Q: What chemical problem does this site on the HD domain-containing protein from Bacillota pose?

A: Its helices expose leucines and isoleucines among many aspartates, so a binder must cover greasy surface while accommodating negative charge. All structures and binding effects here are computed by a prediction model, not measured.

Q: The target sequence is: MDRDLLVSGAILHDIGKIEEYNIGTDIDFTDEGRLLGHIILGVRLLEKYINKRPDFPEELRIKLLHMVVSHHGRYEWQSPKRPKFLEAAILHYLDLIDAEVDIFSSAVESRENPDDHWTSWVKGLERYIFCK

The starting minibinder is: NNMSRAEKREMLRIIAKYRRRIQAGLAELAQSQSGHDRLPALIAEIGNPGLRKLAAMERVARQ

This is the structural model for those sequences.
């Protein structure tokens, strides 16, 4: 397992989400973000910077691009591709773990009564969560 | 189209997560002993402007 590739993918896979926002007197969604989404914007951004480096290895280029387009993991989750190598698959599962930790933690912390052994219905998990 | 209060709170949570991830990842790459000399420079060139934009977004959102 190539750790530098994995860490690079972890940084890059959602970098296009930063491009979904405009900064002015307030923050709003960009038209490109709403029409194209962060995967496409991320591919475009990554290509822009790789193209400035004429000797960048092609094998590394395509692996990084694949990690961006496959990190959602499943077609049902709007992933254009499923992960095709180990580091891409690991990245998807790490991203999923991180997202679920956030959902579980937020649900537990949002209880009106901290003595409750169960949360209210958690929409993102489609279930009640045990807190003890 | 303006972002709702709930959307801004979610954005702030995401910003904090991405800042930590980018910062930690750049540090990891900078100390790597692998043969991928090309990765740290590329990732820093993309990641550092990203960090700057995230900081700017956070400042505007908290006004």
């Amino acid at each position: 397992m190539d750790r530098d590739l994995l860490v690079s993918g972890a940084i890059l896979h959602d970098i296009g989400k930063i491009e979904e926002y405009n900064i002015g007197t307030d923050i709003d969604f960009t038209d490109e973000g709403r029409l194209l989404g962060h995967i496409i914007l991320g591919v475009r951004l990554l290509e822009k910077y790789i193209n400035k480096r004429p000797d960048f290895p092609e094998e590394l280029r395509i692996k990084l691009l694949h990690m961006v387009v496959s990190h959602h993991g499943r077609y049902e989750w709007q992933s254009p591709k499923r992960p095709k190598f180990l580091e891409a698959a690991i990245l998807h599962y790490l991203d999923l773990i991180d997202a679920e930790v956030d959902i579980f933690s937020s649900a537990v912390e949002s209880r009106e009564n901290p003595d409750d052994h169960w949360t209210s219905w958690v929409k993102g998990l489609e279930r009640y969560i045990f807190c003890k | 189209n303006n972002m709702s209060r709930a959307e801004k709170r979610e954005m702030l949570r995401i910003i904090a997560k991405y800042r930590r991830r980018i910062q930690a990842g750049l540090a990891e790459l900078a100390q790597s002993q692998s043969g991928h000399d090309r990765l740290p420079a590329l990732i820093a060139e993309i990641g550092n402007p990203g960090l700057r934009k995230l900081a700017a977004m956070e400042r505007v959102a908290r006004q």

Binder Ile14, in the first helix, has no steady target contact. What does Ile14 to Phe do?

A: Predicted binding is improved, and this becomes the working design. The ring lies against target Lys17, probably reaching surface that isoleucine cannot.

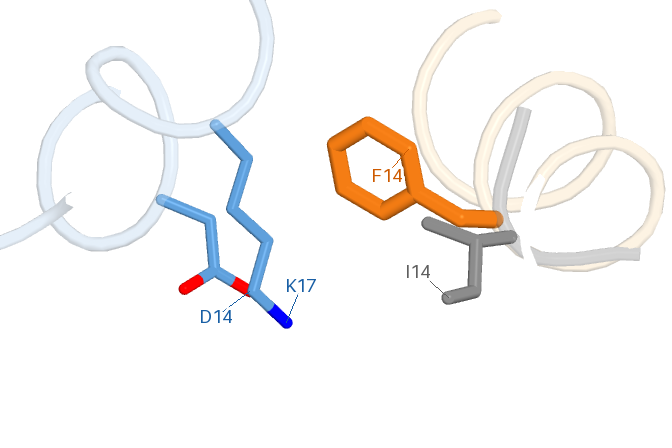
Ile14 to Phe near target Asp14 and Lys17, with the old side chain gray, the new one orange and target residues blue. Only one of the repeated predictions is pictured each time, with dashes for its possible hydrogen bonds; a bond that most other predictions lack is treated as absent in the text.

Q: Binder loop residue Asn2 touches target Asp28 and Phe29, hydrogen-bonding to the latter's backbone. What about Asn2 to Glu?

A: Predicted binding is unchanged, so Asn2 stays. Glutamate only grazes those residues, but binder Asn1 now bonds to that backbone, perhaps compensating.

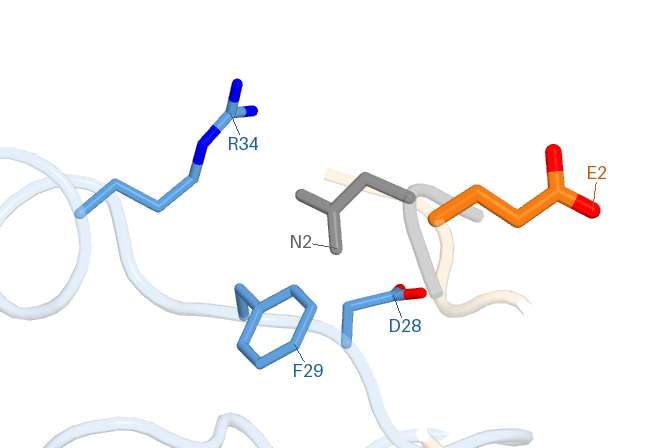
Asn2 to Glu near target Asp28, Phe29 and Arg34.

Q: And Arg21 to Leu, where the binder's first helix meets target Ala10?

A: It ranks about the same and is not kept. Leucine also covers Ala10, suggesting that a nonpolar side chain suffices.

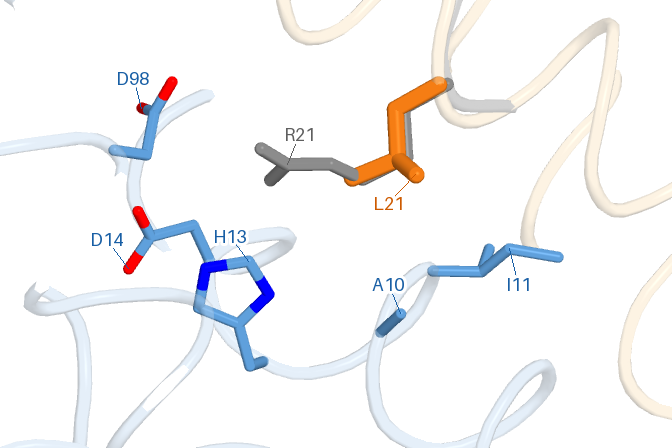
Arg21 to Leu near target Ala10, Asp14 and Asp98.

Q: Ala55, in the binder's second helix, lacks a steady contact. How does Ala55 to Asp fare?

A: It ranks better and joins the working design. Aspartate makes no steady contact either, so the contacts leave this gain unexplained.

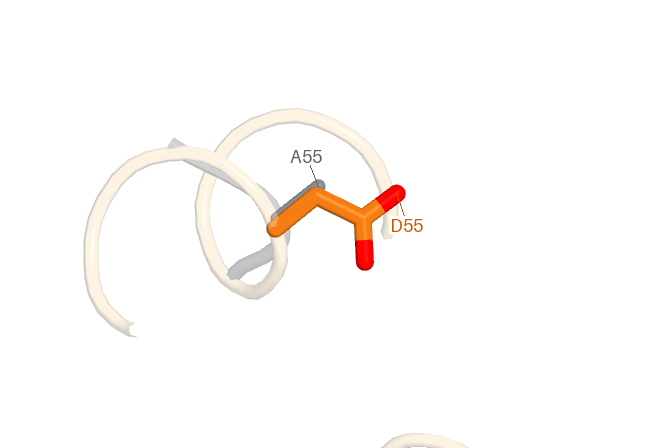
Ala55 to Asp, with no target residue close enough to draw.

Q: Binder Ile22 brushes target Ile11. What follows from Ile22 to Arg?

A: Predicted binding is weaker, so Ile22 stays. Arginine leans on Ile11, while binder Tyr18 loses its contacts with target Ile11 and Asp14. The long, charged side chain may unsettle its neighbor.

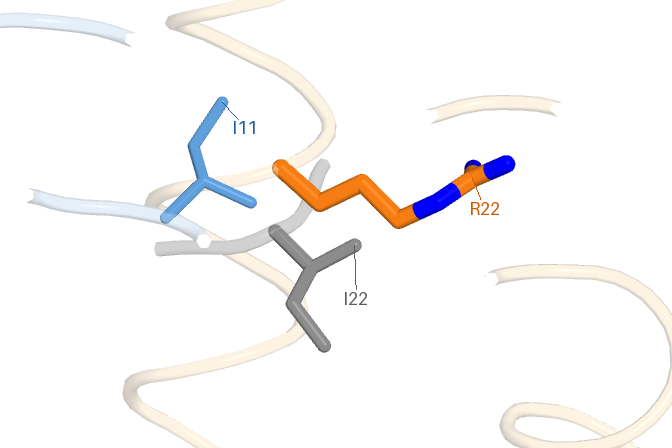
Ile22 to Arg beside target Ile11.

Q: What about Pro40 to Lys, a second-helix position with no steady contact?

A: Predicted binding is unchanged, and the substitution is set aside. Lysine just reaches target Asp4, probably too loosely for the opposite charges to matter.

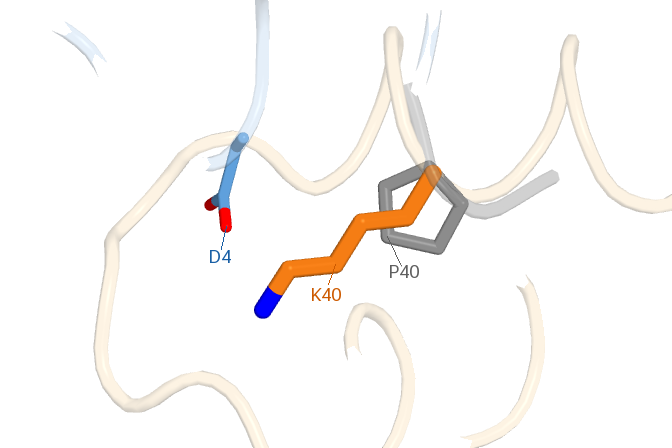
Pro40 to Lys near target Asp4.

Q: Binder Ala30, in the first helix, also lacks a steady contact. Does Ala30 to Arg matter?

A: The design ranks about level, so Ala30 remains. Arginine finds no lasting partner either.

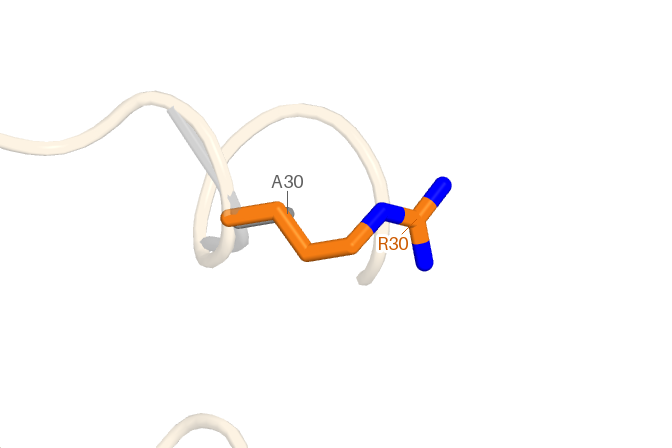
Ala30 to Arg, with no target residue within drawing range.

Q: Binder Lys17 forms salt bridges with target Asp98 and Asp102, while loop residue His36 hydrogen-bonds to target Asp2 and touches Asp4. What do Lys17 to Arg and His36 to Ser do together?

A: Predicted binding holds steady, and neither is kept. Arginine retains the Asp102 bridge but approaches the like charge of the target's own Lys17, and serine has no steady contact. The histidine's contacts seem dispensable, though opposing effects could cancel.

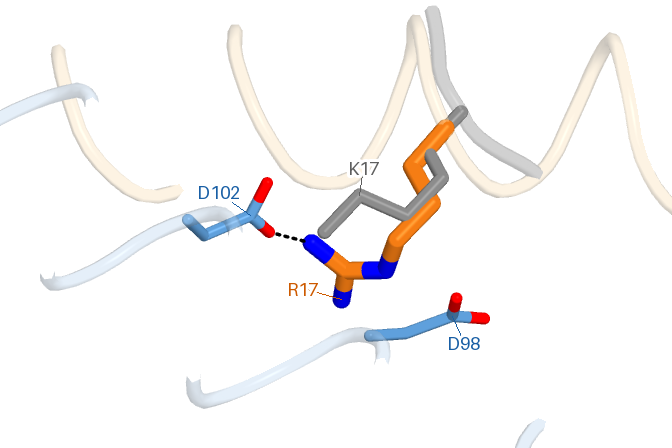
Lys17 to Arg near target Asp98 and Asp102.

Q: The binder's terminal Gln63 grazes target Thr25. What about Gln63 to Ala?

A: It ranks no differently, so Gln63 stays. The contact disappears, and presumably contributes little.

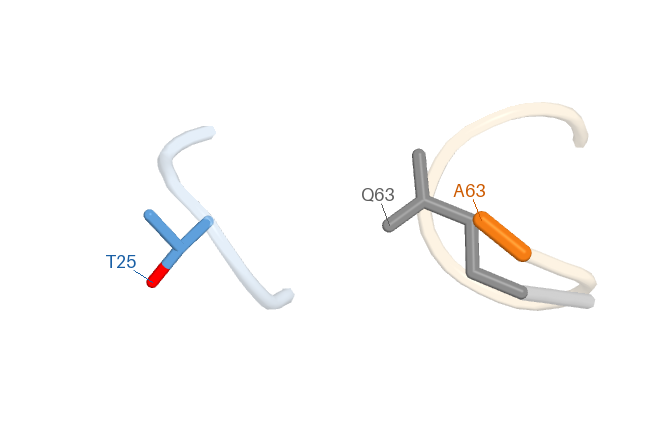
Gln63 to Ala near target Thr25.

Q: In the current working design, binder Arg21 touches target Ala10 and forms salt bridges with Asp14 and Asp98. How does Arg21 to Leu fare now?

A: Again predicted binding is unchanged, and arginine stays. Leucine keeps Ala10 and gives up the bridges, while binder Phe14 and Ile46 gain nonpolar contacts that may offset the loss.

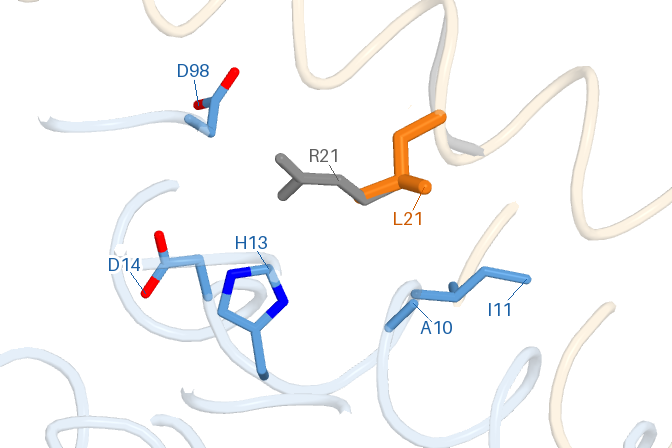
Arg21 to Leu near target Ala10, His13, Asp14 and Asp98.

Q: And Phe14 to Met, replacing the binder ring that rests on target Lys17?

A: The design ranks about equal, and Phe14 is retained. Methionine reaches target Tyr21 instead, so length may matter more here than aromaticity.

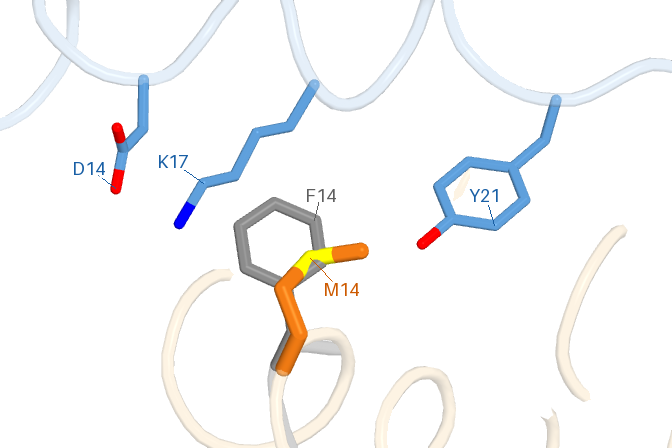
Phe14 to Met near target Asp14, Lys17 and Tyr21.

Q: In the binder's second helix, Leu39 sits against target Asp4, Ser8, Leu60 and Leu64. Glu45 touches target Tyr49 and pairs with Arg53. What comes of Leu39 to Glu with Glu45 to Trp?

A: Predicted binding is far weaker, and both are dropped. Glutamate loses the leucine's contacts. Tryptophan spreads over target Ile15, Ile18, Leu45 and Tyr49 but forfeits the salt bridge. An acid should suit neither the leucines nor Asp4, although the effects cannot be separated.

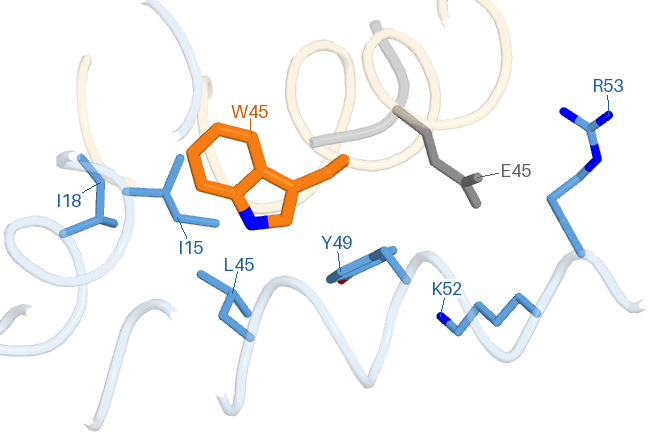
Glu45 to Trp near target Ile15, Ile18, Leu45, Tyr49 and Arg53.

Q: What about Arg21 to Tyr with Leu39 to Asp? The binder's arginine pairs with target Asp14 and Asp98, and its leucine covers target Leu60 and Leu64.

A: This design ranks far worse and is discarded. Tyrosine touches target His13 and hydrogen-bonds to Asp98, while aspartate leaves the leucine patch for target Arg53 and Phe56. Both designs with an acid at 39 fall steeply, which implicates that position without isolating it.

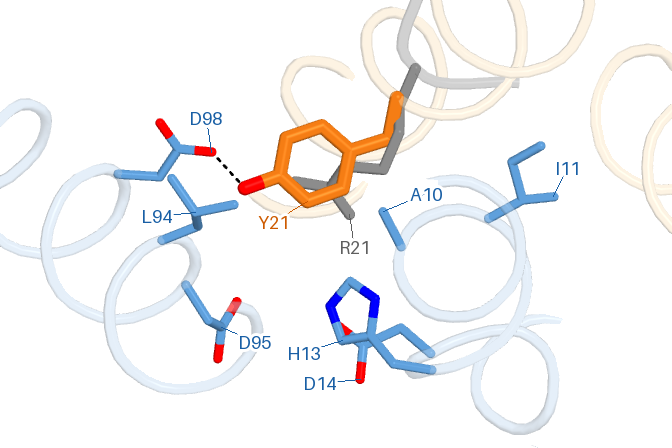
Arg21 to Tyr near target His13, Asp14 and Asp98.

Q: Binder Tyr18 touches target Ile11, Asp14, Ile15 and Ile18, hydrogen-bonding to the backbone of Ile11 and Ile15. Pro40 has no steady contact. What do Tyr18 to Met and Pro40 to Lys do?

A: Predicted binding is stronger, and both enter the working design. Methionine lies against target Asp14 and Ile15, lysine skims Asp4, and binder Phe14 gains target Ile18 and Tyr21. Since Lys40 alone makes no difference, methionine is the likelier cause, perhaps because its flexibility lets neighbors settle closer.

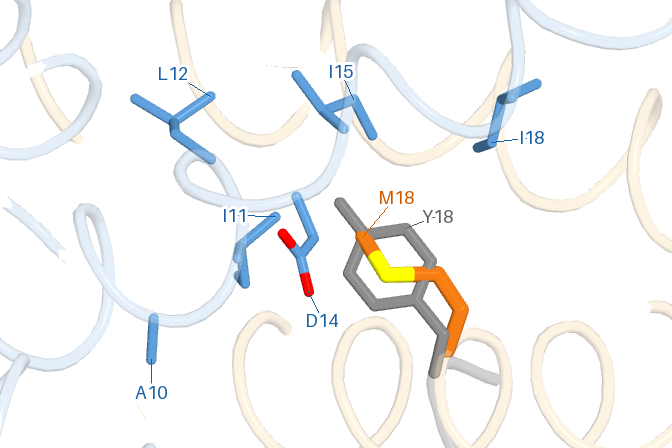
Tyr18 to Met near target Ile11, Asp14, Ile15 and Ile18.

Q: Binder Lys17 still pairs with target Asp98 and Asp102. What does Lys17 to Arg do alone?

A: Predicted binding is unchanged, and lysine stays. Arginine holds no steady contact, so those bridges may add little.

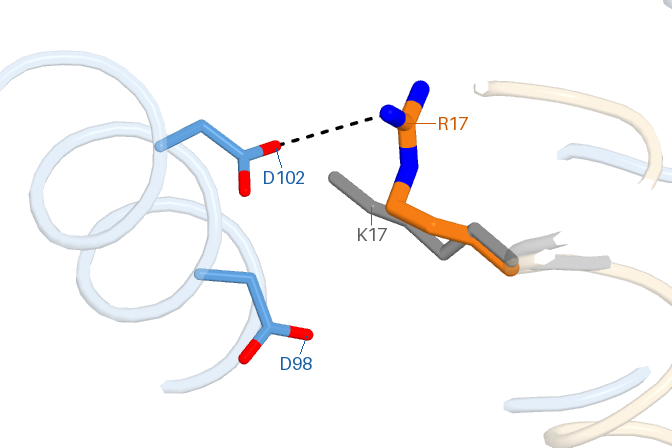
Lys17 to Arg beside target Asp98 and Asp102.

Q: Binder Leu29 touches target Asp4 and Val7. Arg38 lies along target Phe56 and Pro57 and hydrogen-bonds to the Asp55 backbone. What about Leu29 to Trp with Arg38 to Gly?

A: Predicted binding is reduced, so neither is kept. Tryptophan keeps only Asp4, and glycine merely brushes target Arg53 and Phe56. Lost packing at either position could be responsible, and glycine may also loosen the helix.

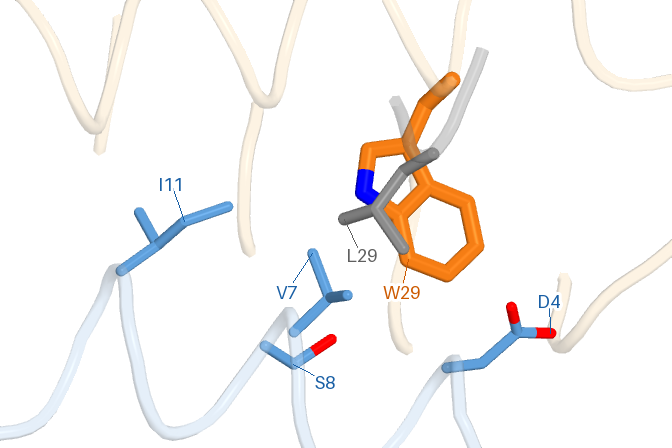
Leu29 to Trp near target Asp4, Val7, Ser8 and Ile11.

Q: Which design is best overall?

A: The one carrying Ile14 to Phe, Tyr18 to Met, Pro40 to Lys and Ala55 to Asp. It ranks far better than the start, with a confidently predicted interface.

Its sequence is: NNMSRAEKREMLRFIAKMRRRIQAGLAELAQSQSGHDRLKALIAEIGNPGLRKLDAMERVARQ

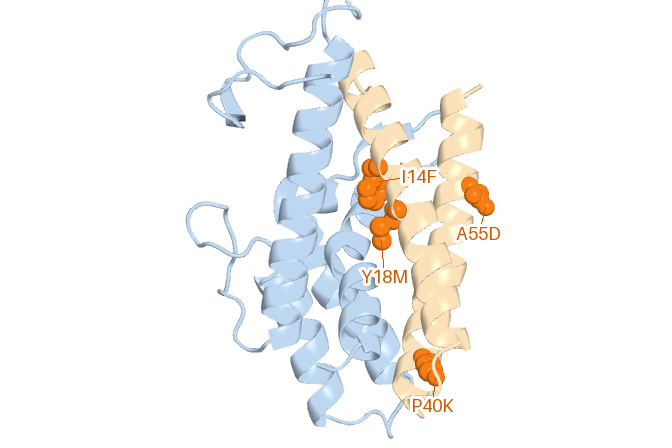
The final complex, with the target pale blue, the binder pale orange and side chains that differ from the start as orange spheres.

Q: What does this target want from a binder?

A: The predictions favor fitted nonpolar side chains: Phe or Met at binder position 14, probably Met at 18 against target Ile15, and Leu at 39 beside target Leu64. Binder Leu42, Ile43 and Ile46 cover the patch around target Leu12 and Tyr49, while Met3, Met11, Met57 and Val60 cover the stretch from target Tyr21 to Phe29, though none of these is varied. Asp at binder position 55 is favored for unclear reasons, and the salt bridges from positions 17 and 21 appear optional.

The predictions argue against Arg at binder position 22 and against combining Trp29 with Gly38. The largest losses accompany an acid at 39, always alongside another substitution, so that position is best kept hydrophobic.